Redesigning a minibinder against a DUF4242 protein

The target was a DUF4242 domain-containing protein from Gammaproteobacteria.

Target sequence: MPMYVIEREVPGAHELTAEQLQEASRQSNAVRNELGSADLQWMHSYISEDKIYCVYIAKDTDIIQEHSRCLDIPISRVCRVGSVTNPTTGGA

Starting binder sequence: SAIDRLERMLAGLRRGQEHFARRAEEDAPPAEMERLFQEVFNSMMALYLATQATPESEEVERILRAGLALYGDTQDTALDYLARMAQ

Co-folded model of the target and the binder:
Amino acid sequence: MPMYVIEREVPGAHELTAEQLQEASRQSNAVRNELGSADLQWMHSYISEDKIYCVYIAKDTDIIQEHSRCLDIPISRVCRVGSVTNPTTGGA
Amino acid sequence: SAIDRLERMLAGLRRGQEHFARRAEEDAPPAEMERLFQEVFNSMMALYLATQATPESEEVERILRAGLALYGDTQDTALDYLARMAQ
């Protein structure tokens, strides 16, 4: 099951309050449960100035598109993750 | 075997989810719940990466989907706990 990084253009995203982020997160989790948490799982997101980067594990891009449609938050880019690296990937 | 290792990781993730759910039901302190959630998240990521390093099969897919469901259950429990603590 692939991992995806999706990009969302959200003007002023870095100014979202903790309360707004809590509500958005609650709605995202509710839609995930409706679509099936075994087929779509939100891992975490990075909130930048005007863009949000969301990391999902999902059976395909169709379920990701449906999730975003239910939330009414557009996707500007869907990137399938090929590899995950960290400092230990280069060895000792 | 690789499948045996994945099954052991899935079992560890299941125990972590059960422990998280039990402590949430007992209204454990928020700092403990945050630490326990992080442990479940780390276990799920480890399982995911291990499945990607294992040749594809129906059994690997089944294990991964079971892990994702357990992680989803943990998230739902965490949200219920946070809602109770906010009251």

Every structure here, like every gain, loss or tie, was computed rather than measured.

The first variant combined D27N, F41L and G72D, and ranked far better than the start, becoming the reference. In binder helix 3, Gly72 had only grazed the target. Asp72 formed a salt bridge with target Arg32 and hydrogen bonds with target Ser37 and Gln41. Binder Leu41 lost most of phenylalanine's packing against target Met43 and His44, while loop position 27 had no stable contact. A carboxylate suited to that polar patch was the likeliest benefit, though it was not tested alone.

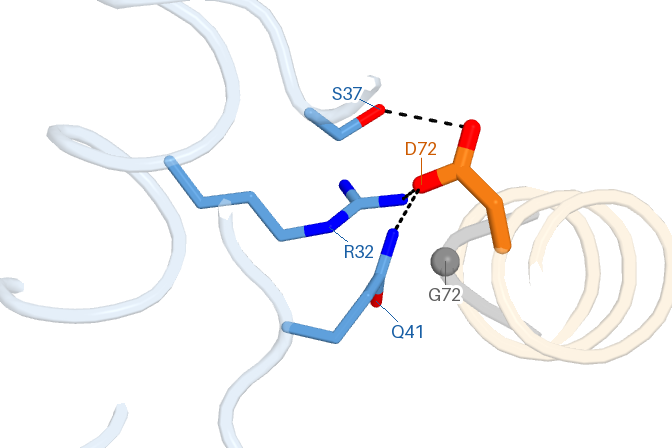
G72D with target Arg32, Ser37 and Gln41; the old side chain is gray, the new one orange and the target residues blue. Here and below, any dashes link polar atoms that lie close in one sampled model; some don't hold up in repeat predictions, and the text doesn't count them.

M45L, Q75R and L79N together ranked far worse than the reference. Binder Gln75 had hydrogen-bonded to target Arg32 and Gln41; arginine gave up those bonds and brought a probably repulsive positive charge near Arg32. The binder also lost packing, as Leu45 in helix 2 no longer reached target Met3 and Asn79 in helix 3 only brushed target Asn29.

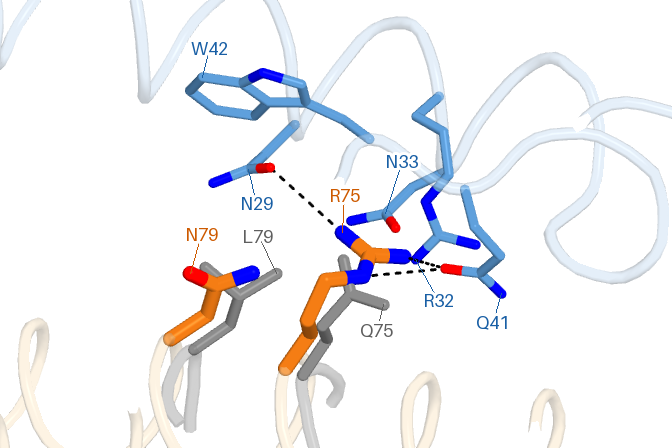
Q75R and L79N with target Asn29, Arg32 and Gln41.

With Y48R, E61A and L68D, the binder ranked far worse. No reliable pose emerged, leaving only the old contacts as clues. Binder Tyr48, in helix 2, had hydrogen-bonded to the backbone of target Met1 and Met3, and with binder Leu68 had covered those residues and target Ile57. Charged side chains presumably suited this hydrophobic patch poorly. Binder Glu61 had made no lasting contact.

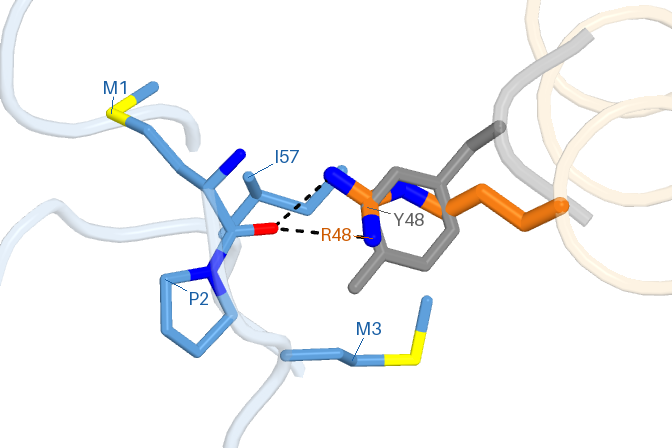
Y48R with target Met1, Met3 and Ile57.

A variant carrying L64F, Y71Q and D76R, all in helix 3, ranked far worse. Binder Tyr71 had rested against target Gln41 and Met43 and hydrogen-bonded to the backbone of target Trp42, whereas glutamine scarcely reached Gln41. Target Arg32 lost its salt bridges to binder positions 72 and 76. New packing of binder Phe64 against target Met1 and Ile57 evidently did not compensate.

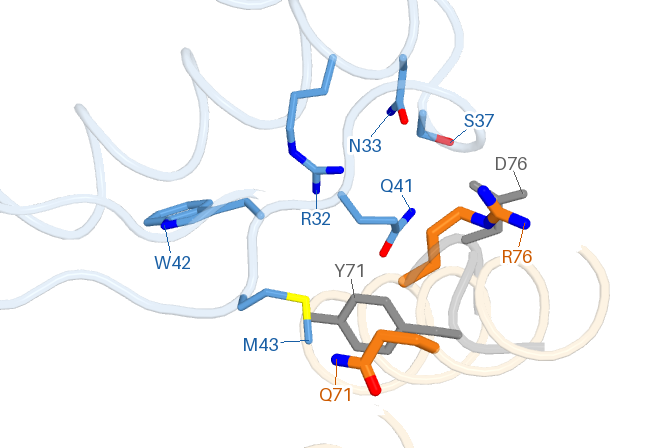
Y71Q and D76R with target Arg32, Gln41, Trp42 and Met43.

The pair S43A and D76E ranked about level with the reference and was not kept. Binder position 43 had no stable contact either way. Binder Glu76 retained aspartate's charge but lost its salt bridge to target Arg32, suggesting that this bridge contributed little.

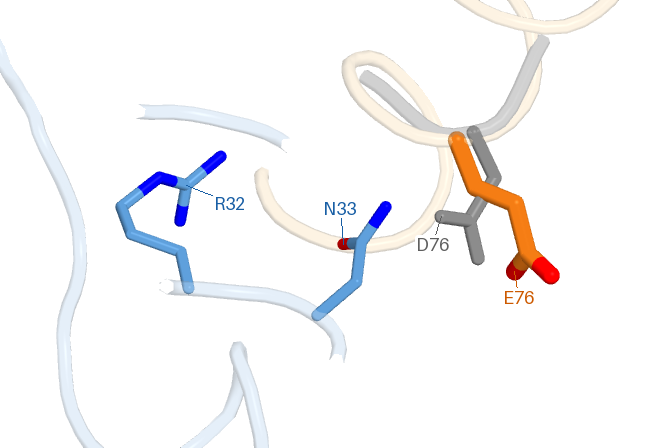
D76E with target Arg32 and Asn33.

Next came M44S, L68M and Y71F, which ranked worse. Binder Phe71 preserved the ring's packing but, lacking a hydroxyl, could not bond to the backbone of target Trp42. The small binder Ser44 hardly reached target Met43, and binder Gln75 lost its hydrogen bonds. These losses apparently outweighed the contacts that binder Met68 gained with target Gln41.

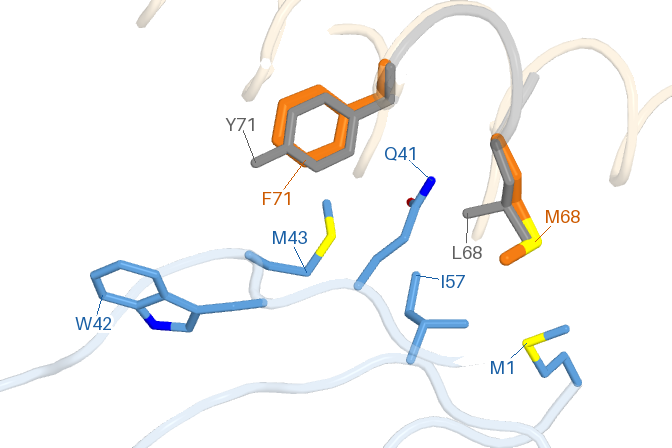
L68M and Y71F with target Met1, Gln41, Trp42 and Met43.

Combining M45Y, L68R and D72E gave a variant that ranked far worse. Hydrogen bonds did appear, from binder Tyr45 to target His44 and from binder Arg68 to target Gln41 and the Ala38 backbone. However, Arg68 abandoned target Ile57, and the longer binder Glu72 kept the salt bridge but lost the bond to target Gln41. Extra polar contacts seemed a poor exchange for the original fit.

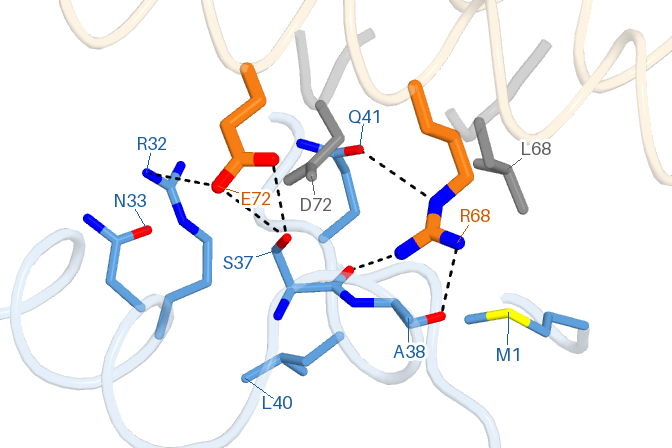
L68R and D72E with target Met1, Arg32, Ser37, Ala38 and Gln41.

The changes L41I, L68F and Y71R ranked far worse. Binder Arg71 still bonded to the backbone of target Trp42, but lost the ring's packing and placed a positive charge near target Arg32, both plausible costs. Binder Phe68 kept leucine's contacts and added target Gln41, while binder Ile41 remained peripheral.

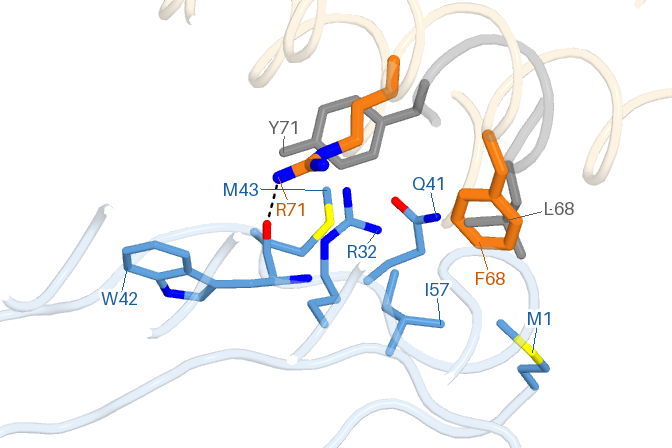
Y71R and L68F with target Met1, Arg32, Trp42 and Ile57.

When E34Q, D72G and L79F were introduced, the design ranked worse. Returning binder position 72 to glycine removed its bonds to target Arg32, Ser37 and Gln41, the most likely cause. Binder Phe79 kept contact with target Asn29 and added target Arg26, and binder position 34 stayed out of the interface.

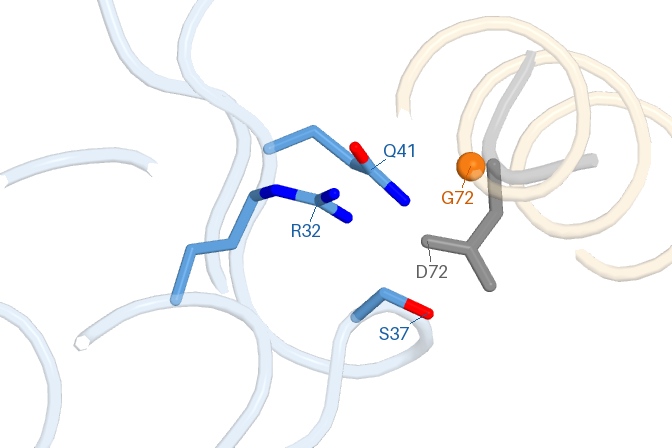
D72G with target Arg32, Ser37 and Gln41.

A related variant, with L49F, D72G and L79F, also ranked worse. In binder helix 2, Phe49 reached target Met3 as well as Val84, and binder Phe79 lay against target Ser25 and Asn29. Broader aromatic packing apparently could not replace the polar contacts of binder Asp72.

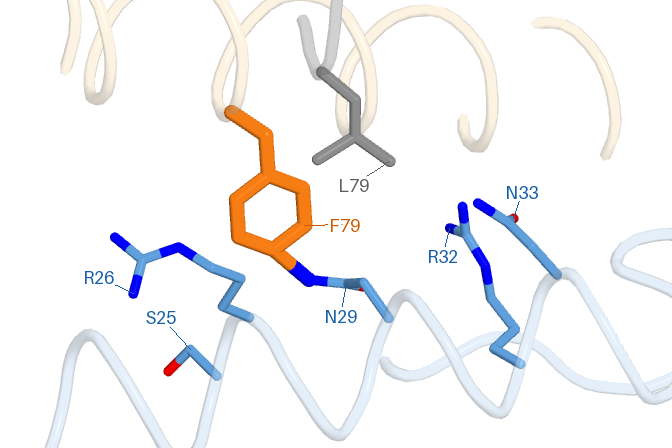
L79F with target Ser25, Arg26 and Asn29.

L41P paired with Y71R ranked worse. Here binder Arg71 hydrogen-bonded to target Gln41 and the backbone of target Trp42 and Met43. Binder Pro41 made no stable contact, and its neighbors Met44 and Met45 lost their packing against target Met43. Proline lacks the backbone NH that a helix relies on, so it may have disturbed helix 2, though replacing the tyrosine could also have mattered.

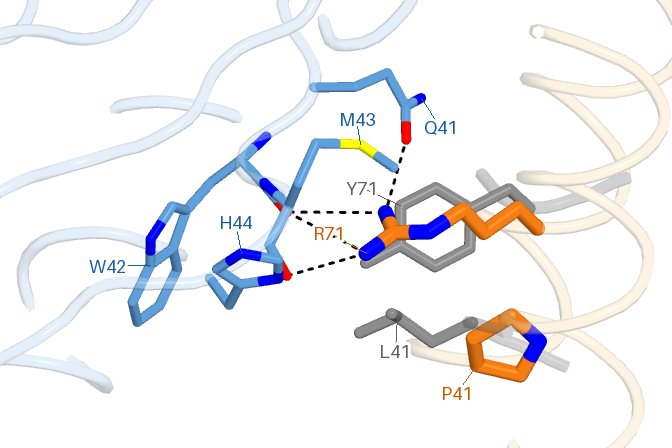
Y71R and L41P with target Gln41, Trp42, Met43 and His44.

The variant with Q17A, D76R and L82Y ranked better and became the reference. Binder Arg76 traded aspartate's salt bridge with target Arg32 for a hydrogen bond to target Ser37. Binder Asp72 lost its bonds to target Arg32 and Gln41 but settled against Ser37, and binder Leu68 gained contacts with Gln41. Binder positions 17 and 82 had no stable contacts. The contacts did not clearly explain the gain, but the result suggested that salt bridges to Arg32 were dispensable, and that Y71Q was the likelier problem in the earlier D76R variant.

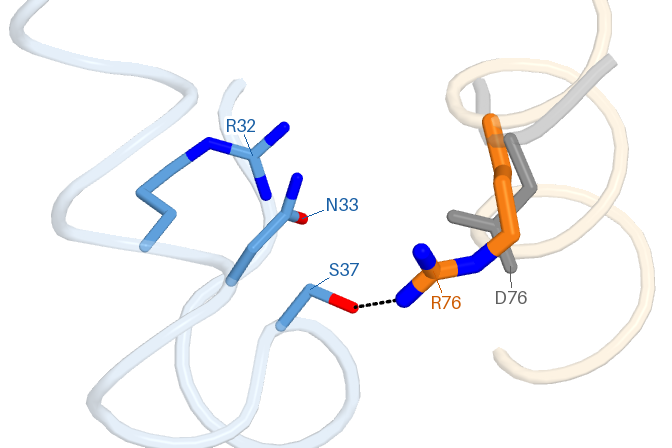
D76R with target Arg32, Asn33 and Ser37.

Against this reference, Y48N, L68E and Y71R ranked far worse. The binder could not be placed on the target with confidence. Its Tyr48, Leu68 and Tyr71 had together covered target Met1, Met3, Met43 and Ile57, and polar or charged replacements probably left that nonpolar surface without a suitable partner.

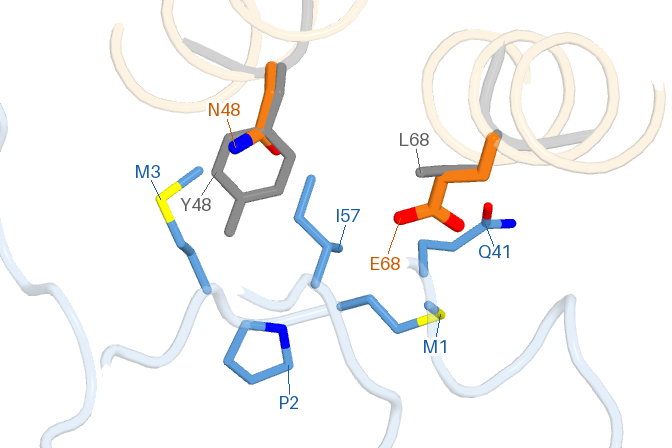
Y48N and L68E, overlaid on the reference pose, with target Met1, Met3, Gln41 and Ile57.

Introducing L41Q, D72A and R76L produced a design that ranked far worse. Binder Ala72 still touched target Ser37, and binder Leu76 lay against target Asn33, but neither side chain could hydrogen-bond. Losing the bonds to Ser37 probably cost more than binder Gln41 gained by bonding to the backbone of target Met43.

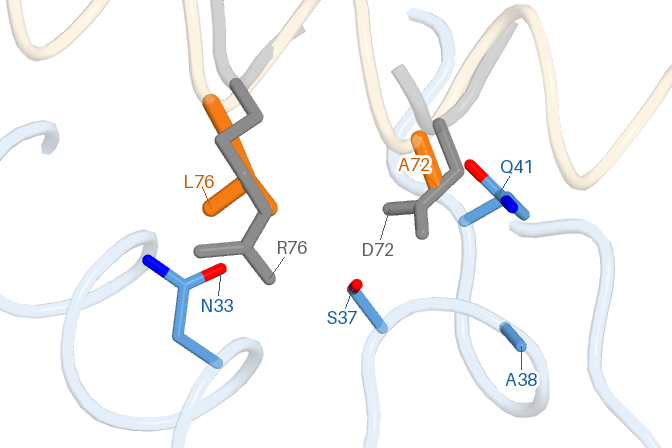
D72A and R76L with target Asn33, Ser37 and Ala38.

With L49V and L79F, the design ranked better, and both changes were carried forward. Binder Val49 maintained contact with target Val84, while the broad ring of binder Phe79 covered target Ala30 as well as Asn29. Binder Asp72 gained hydrogen bonds with target Ala38 and Gln41, as did binder Gln75 with the backbone of target Trp42. Neither change was isolated, but the result pointed to D72G as the liability in the earlier Phe79 variants.

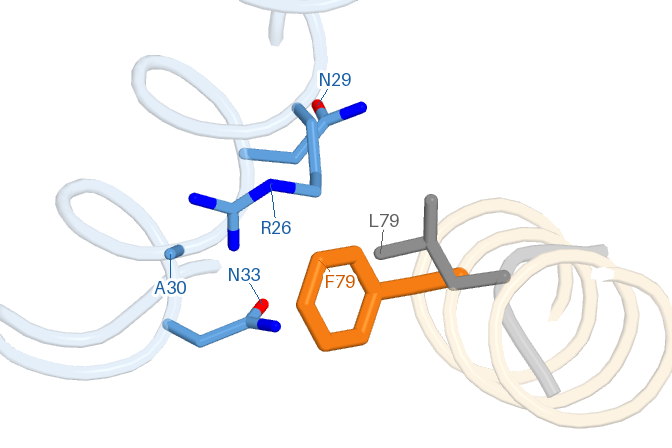
L79F with target Arg26, Asn29, Ala30 and Asn33.

A variant with L41F, A69R and F79M ranked worse. Binder Phe41 added packing against target His44, and binder Arg69, like alanine, only skimmed target Gln41. The flexible binder Met79 lost contact with target Ala30, and binder Gln75 lost its bond to target Trp42, which together may explain the decline.

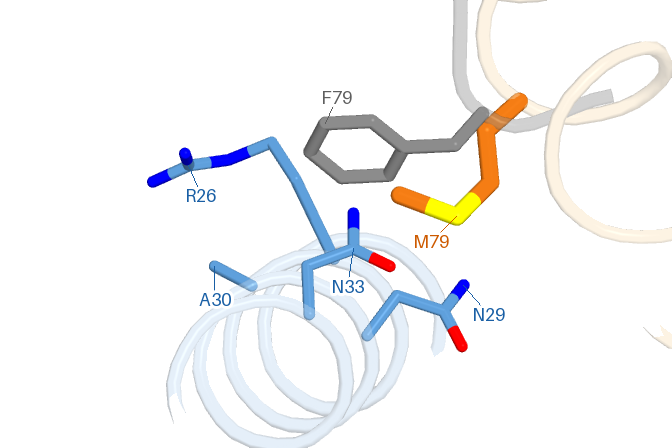
F79M with target Arg26, Asn29, Ala30 and Asn33.

The best design overall carried Q17A, D27N, F41L, L49V, G72D, D76R, L79F and L82Y. It ranked far better than the start, and its interface was predicted with confidence.

Final binder sequence: SAIDRLERMLAGLRRGAEHFARRAEENAPPAEMERLFQEVLNSMMALYVATQATPESEEVERILRAGLALYDDTQRTAFDYYARMAQ

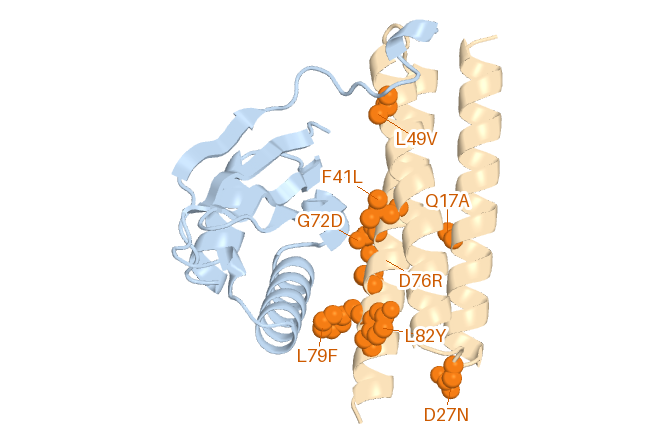
The final complex, with the target in pale blue, the binder in pale orange and side chains that differ from the start as orange spheres.

Because changes always came in groups, the preferences at single positions remained inferences. The predictions favored a binder whose helices 2 and 3 covered the hydrophobic surface of target Met1, Met3, Met43, Ile57 and Val84. On the binder, that meant nonpolar Leu41, Met45, Val49 and Leu68, along with Tyr48 and Tyr71, which combined ring packing with hydrogen bonds to the target backbone. Beside that surface, the predictions favored a short, acidic Asp72 facing target Ser37 and Ala38, a neutral, polar Gln75 bonding to target Arg32, Gln41 and Trp42, and an aromatic Phe79 over target Asn29 and Ala30. Binder position 76 tolerated either charge.

The predictions disfavored variants that replaced binder Tyr48, Leu68 or Tyr71, especially with charged residues, that removed or lengthened the acidic side chain at 72, that put arginine at 71 or 75 near target Arg32, or that introduced proline into helix 2. Added contacts did not make up for disturbing these central positions.